The target is a ketosteroid isomerase-like protein from Wenzhouxiangella.

Target sequence: MKPTAPLNSPPPSTAEVASGFIALWRAGEFRAAGEKYWAEEVVSIEPHDLSDGTAAVCCGIEAVRAKTRRWLATHGIEDLSLDGPFITGDRFAIFADLIIAHAGRRIPHSQIAIFTVRDGRIIEERHFYD

Starting minibinder sequence: SESKRKILQELQLLIEDLFRLADRLQEEFFRRRRRRRRRRRRDDDDDDDEEEEDEREFRRERRELRELFIELVSRKADLENQ

The predicted pose of the binder on its target:
């Protein structure tokens, strides 16, 4: 079904979503990035279950919000460095290097995150790390 | 020129292939985890060794993918600016 009226503001492009999302991550506003860009049906895919018991695959915005809230309640993010966004079609990739502060330890962490955009919203995020 | 456009098109196709490769790497990682969970008995030492091997392989593949993304996108951008 095509849009029928140009009077409504069009959704942001994949490039605009990628730019806005990464800007919020660079500012340390990880919850705000998700609140601005997650679709209701977003799926978040981690390479394994998280240590707090959260499943590797979270379906729907409420599950993804809960994962993010639980993780940020017990972890700090320091020295974040992002490469990207690398954009093709309806997807973008970022490479993140950071220090995770947790339980009195500071642990280097590197990951790729790949996002799929539809109608100006992120419908899938895939995380690649060890 | 036409040579430049052809090179830019090929670079774009390679970048799109990297996105597909990332999808396949994630799917393979989940598949290996499911197999490992099904084979698990009572000896956690064996499961830990397999998990560490999978993680090392995944780290290597991720690092290689990162380097390729950076290289191809940089080459495309440099060529576009000539």
């Amino acid at each position: 079904m095509k849009p029928t009226a140009p009077l409504n503001s069009p959704p942001p492009s994949t490039a605009e979503v990628a730019s806005g999302f990464i800007a919020l991550w660079r500012a340390g506003e990880f919850r705000a990035a998700g609140e601005k860009y997650w679709a209701e049906e977003v799926v978040s895919i981690e390479p394994h279950d998280l240590s707090d018991g959260t499943a590797a695959v979270c379906c729907g915005i409420e599950a993804v919000r809960a994962k993010t809230r639980r993780w940020l309640a017990t972890h700090g993010i320091e020295d974040l460095s992002l490469d990207g966004p690398f954009i093709t079609g309806d997807r973008f990739a970022i490479f993140a290097d950071l220090i995770i502060a947790h339980a009195g330890r500071r642990i280097p962490h590197s990951q790729i995150a790949i996002f799929t955009v539809r109608d100006g919203r992120i419908i899938e995020e895939r995380h690649f790390y060890d | 020129s036409e040579s430049k456009r052809k090179i830019l098109q090929e670079l774009q196709l390679l970048i799109e292939d990297l996105f597909r490769l990332a999808d396949r790497l994630q799917e393979e990682f989940f598949r290996r985890r499911r197999r490992r969970r099904r084979r698990r008995r009572r000896d956690d030492d064996d499961d830990d060794d397999e998990e560490e091997e999978d993680e090392r392989e995944f780290r290597r593949e991720r690092r290689e993918l990162r380097e390729l993304f950076i290289e191809l996108v940089s080459r495309k951008a440099d060529l576009e600016n000539q």

Every structure and every effect on binding described here is a computer prediction, not a measurement.

Q: What does F69I, in the binder's second helix, do to the starting design?

A: It is predicted to destabilize the complex. An aromatic ring gives way to a smaller, branched side chain, but neither version of the binder is placed reliably on the target, so contacts cannot explain the result. The starting sequence remains the working design.

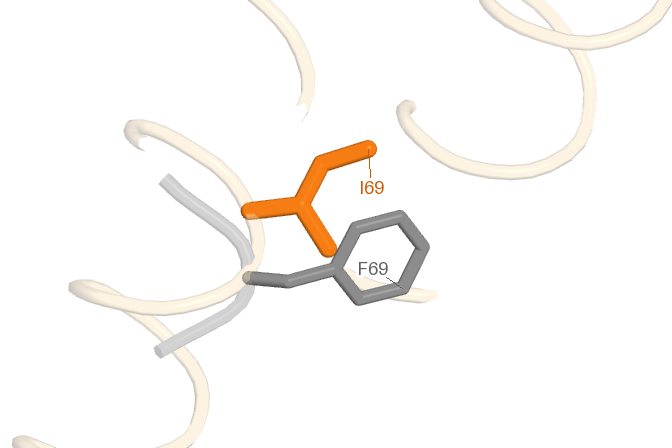
F69I, with the old binder laid onto the new pose, the old side chain gray and the new one orange; target residues, blue in close-ups, are too distant to appear here. Only one of the repeated predictions is pictured each time, with dashes for its possible hydrogen bonds; the text goes by what most predictions agree on, which may be fewer bonds.

Q: How about removing a charge from the first helix with D23N?

A: This is a predicted loss. Asparagine keeps roughly the shape of aspartate without its negative charge. With the binder's position uncertain before and after, we cannot name a partner for that charge.

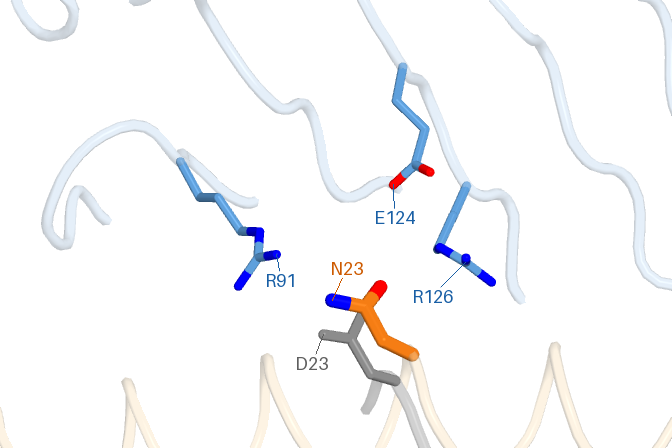
D23N, with target residues R91, E124 and R126.

Q: Suppose the first helix gains an aromatic ring through A22F. What follows?

A: The mutation is predicted to be harmful. A methyl group becomes a bulky hydrophobic side chain, and the binder still has no dependable placement.

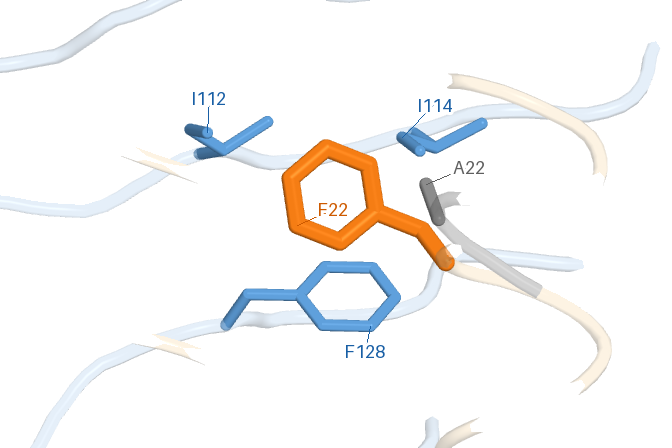
A22F, with target residues I112, I114 and F128.

Q: And a flexible side chain at the same position, A22M?

A: Again a predicted loss. Methionine adapts its shape more easily than phenylalanine, yet both fall behind alanine. Position 22 may prefer something small, though no trustworthy pose shows why.

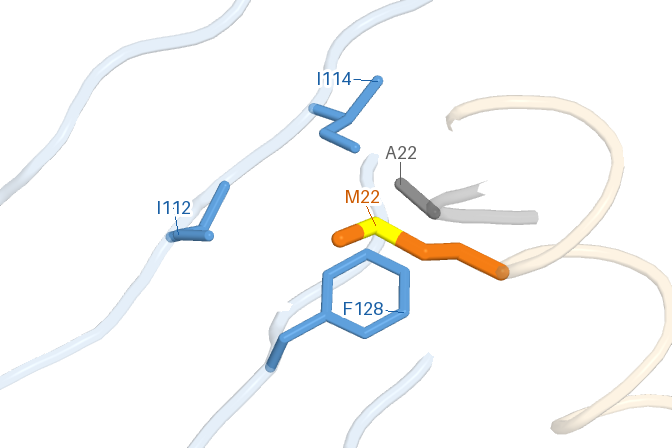
A22M, with target residues I112, I114 and F128.

Q: What happens when F19W exchanges one aromatic residue for another in the first helix?

A: It is predicted to destabilize the complex. Tryptophan is larger and adds a polar NH, but the docking is too uncertain to say whether either feature matters.

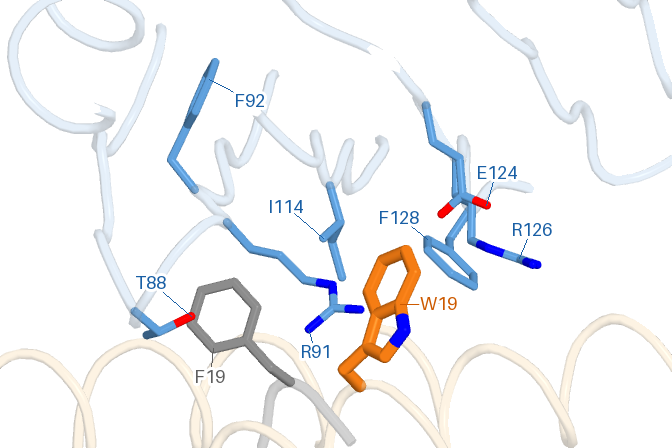
F19W, with target residues including T88, R91, F92 and I114.

Q: What about shortening an amide side chain in the first helix with Q12N?

A: It is predicted to be harmless, with no clear benefit either. The amide moves one carbon closer to the backbone, and the binder's placement stays unresolved. The mutation is not kept.

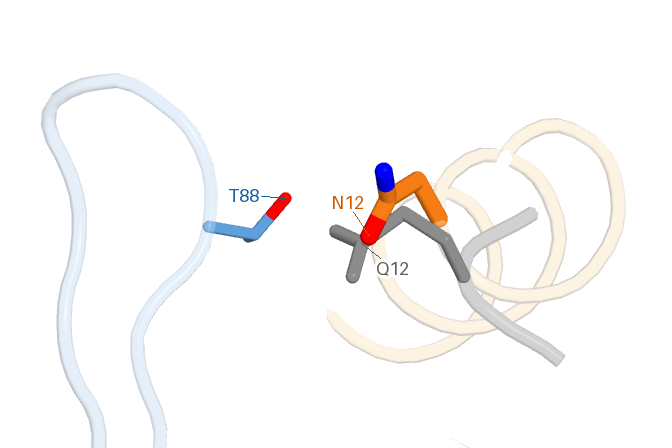
Q12N, with target residue T88.

Q: How does leucine fare in the second helix, as F69L?

A: It is a predicted loss, as isoleucine is. In the starting sequence, neither aliphatic residue stands in for the ring, and there are no reliable contacts to supply a reason.

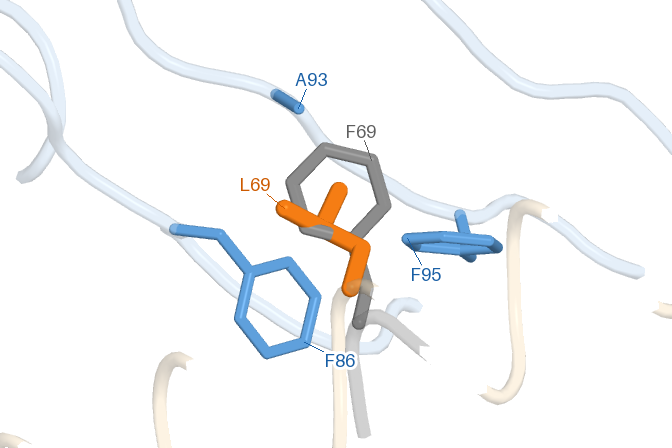
F69L, with target residues F86, A93 and F95.

Q: What does D23H do in the first helix?

A: This mutation is predicted to be harmful. Histidine and asparagine both remove the negative charge, so their shared outcome suggests that the acid is useful. The pose is still too doubtful to confirm that.

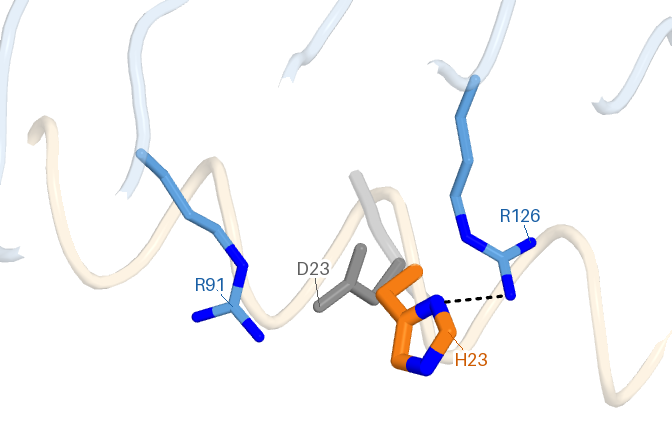
D23H, with target residues R91 and R126.

Q: What if E55K reverses a charge on the second helix?

A: It is predicted to stabilize the complex. The binder now takes up a well-defined position, with its K55 against the target's D130, a loop residue at the end of the chain. Glutamate would be expected to repel that acid, so lysine plausibly suits the site better, although the modelled contact is not a salt bridge. The E55K mutant becomes the working design.

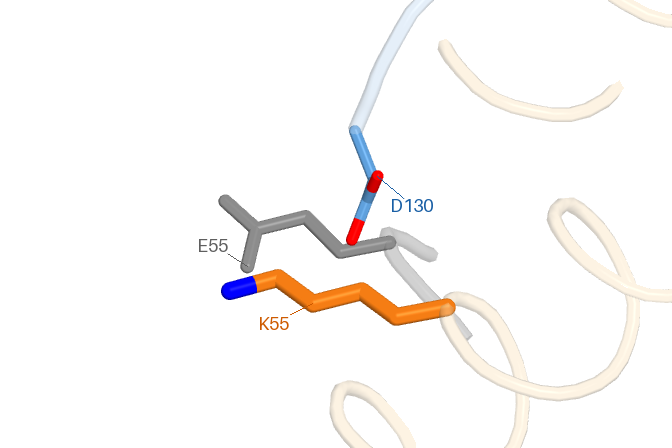
E55K, with target residue D130.

Q: What comes of changing two first-helix residues together, F19V+R33Q?

A: The pair is a predicted loss. In the working design, binder F19 nestles among the target's strand residues T88, R91, F92, A93 and I114, while binder R33 rests against the target's loop residue H48. The mutant can no longer be placed with confidence. Valine may be too small to fill the space of the ring, but we cannot separate its effect from that of R33Q.

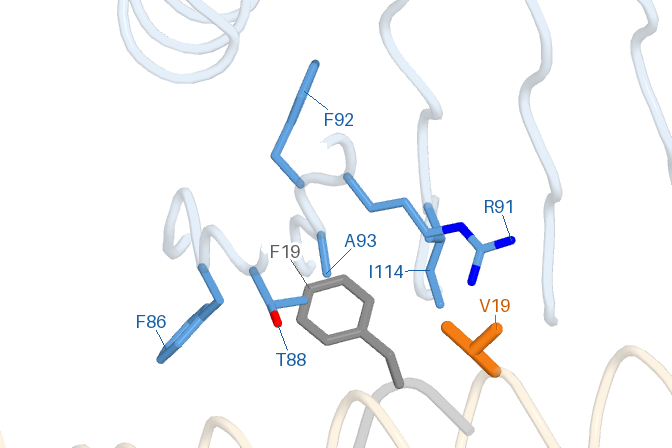
F19V, with target residues including T88, R91, F92, A93 and I114.

Q: R59K swaps one positive residue for another on the second helix. Does that matter?

A: Yes, it is predicted to destabilize the complex. Binder R59 lies against target D130 and forms a salt bridge with it, whereas with lysine the whole pose becomes uncertain. Since the charge is unchanged, arginine's longer reach and broad hydrogen-bonding head probably count here.

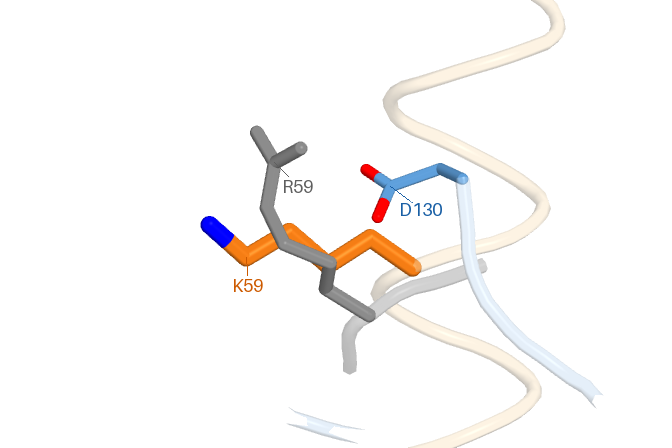
R59K, with target residue D130.

Q: What does Q12N do now that the binder carries K55?

A: This time it is a predicted gain. Binder Q12 hydrogen-bonds to target T88, which the shorter N12 only grazes. Elsewhere, binder D23 gives up its salt bridge with target R91 and meets target F128, while binder Q26 gains a hydrogen bond to the backbone of target Y129. Binder F58 and R62 lose their contacts with target F128 and Q111, respectively.

The local change does not explain the gain, which may come from a shift in how the helices sit. Notice that the same mutation makes no clear difference in the starting sequence: its effect depends on the background. Q12N joins the working design.

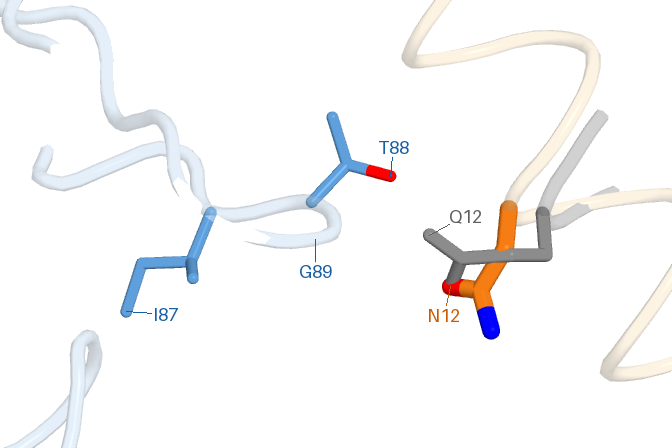
Q12N, with target residues I87, T88 and G89.

Q: How does F19W fare in this new background?

A: It is again predicted to be harmful. Binder W19 keeps the contacts that F19 makes with target T88 and I114, but loses those with R91, F92 and A93. The larger ring reaches less of the patch, which suggests that fit matters more than hydrophobic bulk. F19 stays.

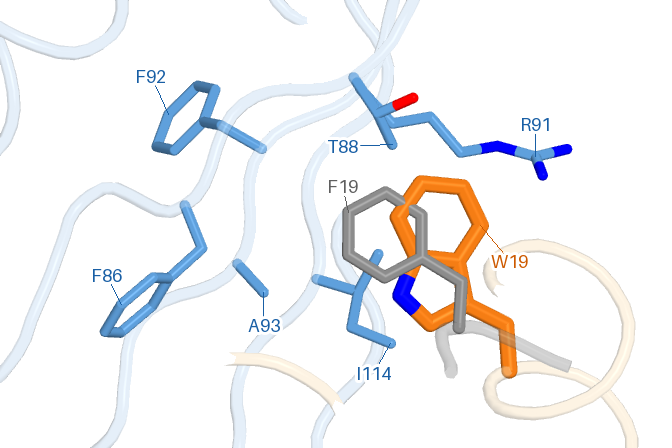
F19W, with target residues F86, T88, R91, F92, A93 and I114.

Q: What if I70R replaces a hydrophobic residue on the second helix with a charged one?

A: The result is a large predicted gain. Binder I70 leans on F86 in a target strand; R70 preserves that contact and adds a salt bridge to target D83. Arginine seems suited to both jobs, with a hydrocarbon stem for the ring and a charged tip for the nearby acid. Hydrogen bonds also appear from binder N12 to target T88 and from binder R62 to target S110. I70R is carried forward.

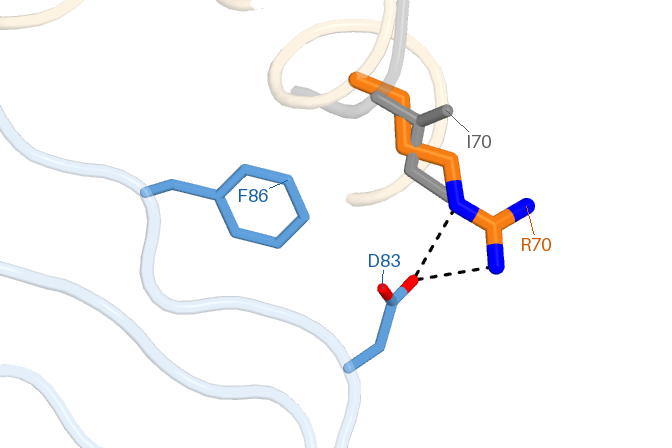
I70R, with target residues D83 and F86.

Q: What should we expect from F69I+V73N, close by on the same helix?

A: Together they are predicted to be helpful. Binder I69 retains the contacts of F69 with target F86 and F95 but loses A93, and binder N73 touches target F86 as the valine does. Farther along, binder R59, R62 and L65 gain close contacts with target D130, S110 and I112, respectively. The recently gained hydrogen bonds to target T88 and S110 drop out, as does a contact between binder R66 and target D83.

The second helix may be settling better as a whole. F69I alone is a predicted loss in the starting sequence, but both the background and the accompanying mutation differ here, so neither change can take the credit. Both enter the working design.

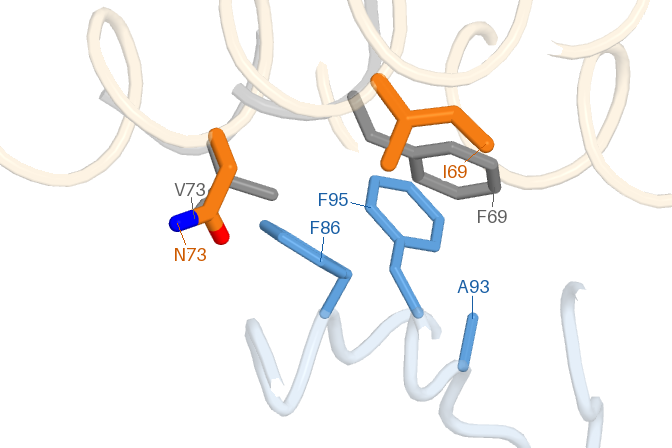
F69I+V73N, with target residues F86, A93 and F95.

Q: What happens when Q26F+R62H puts a ring on each helix?

A: The pair is predicted to destabilize the complex severely. In the working design, binder Q26 sits against target P47 and F128 and hydrogen-bonds to the backbone of Y129. Binder R62 touches target S110 and I112, hydrogen-bonds to the backbone of S110, and forms a salt bridge with D130. The mutant has no reliable placement at all.

Phenylalanine's side chain cannot make glutamine's hydrogen bond, and histidine is shorter than arginine and mostly uncharged. Either mutation, or both, could be responsible, and neither is kept.

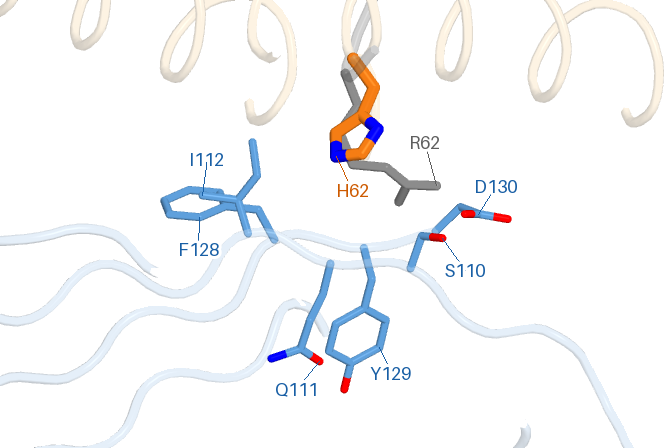
R62H, with the mutant laid onto the earlier design's pose, beside target residues including S110, I112 and D130.

The best design overall carries Q12N+E55K+F69I+I70R+V73N. It is a large predicted gain over the start and has a confidently modelled interface.

Final sequence: SESKRKILQELNLLIEDLFRLADRLQEEFFRRRRRRRRRRRRDDDDDDDEEEEDKREFRRERRELRELIRELNSRKADLENQ

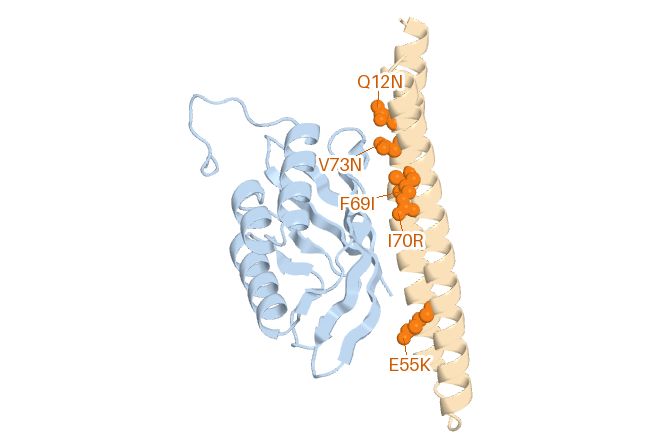
The whole final complex, with the target pale blue, the binder pale orange and the side chains that differ from the start as orange spheres.

So what does this target want from a binder? The predictions favor hydrophobic contact across its strands, together with positive side chains for its acids. On the first helix, that means phenylalanine at 19 against the target patch around T88, A93 and I114, and a small alanine at 22 against target F128. Aspartate is favored at 23, where it ends up in a salt bridge with target R126, and glutamine at 26 reaches the backbone of target Y129.

On the second helix, the predictions favor lysine at 55 and arginines at 59 and 62 around target D130. Binder R66, never varied here, pairs with target D97. Arginine at 70, which reaches both target D83 and F86, brings the largest predicted gain. Isoleucine at 69 and asparagine at 73 also meet target F86, and are supported only as a pair; asparagine at 12, beside target T88, is favored once K55 is present.

The predictions argue against tryptophan at binder position 19, bulk at 22, removing the acid at 23, glutamate at 55 and lysine at 59. They also disfavor F19V+R33Q and, most strongly, Q26F+R62H, which trades away side chains that hydrogen-bond to the target's backbone.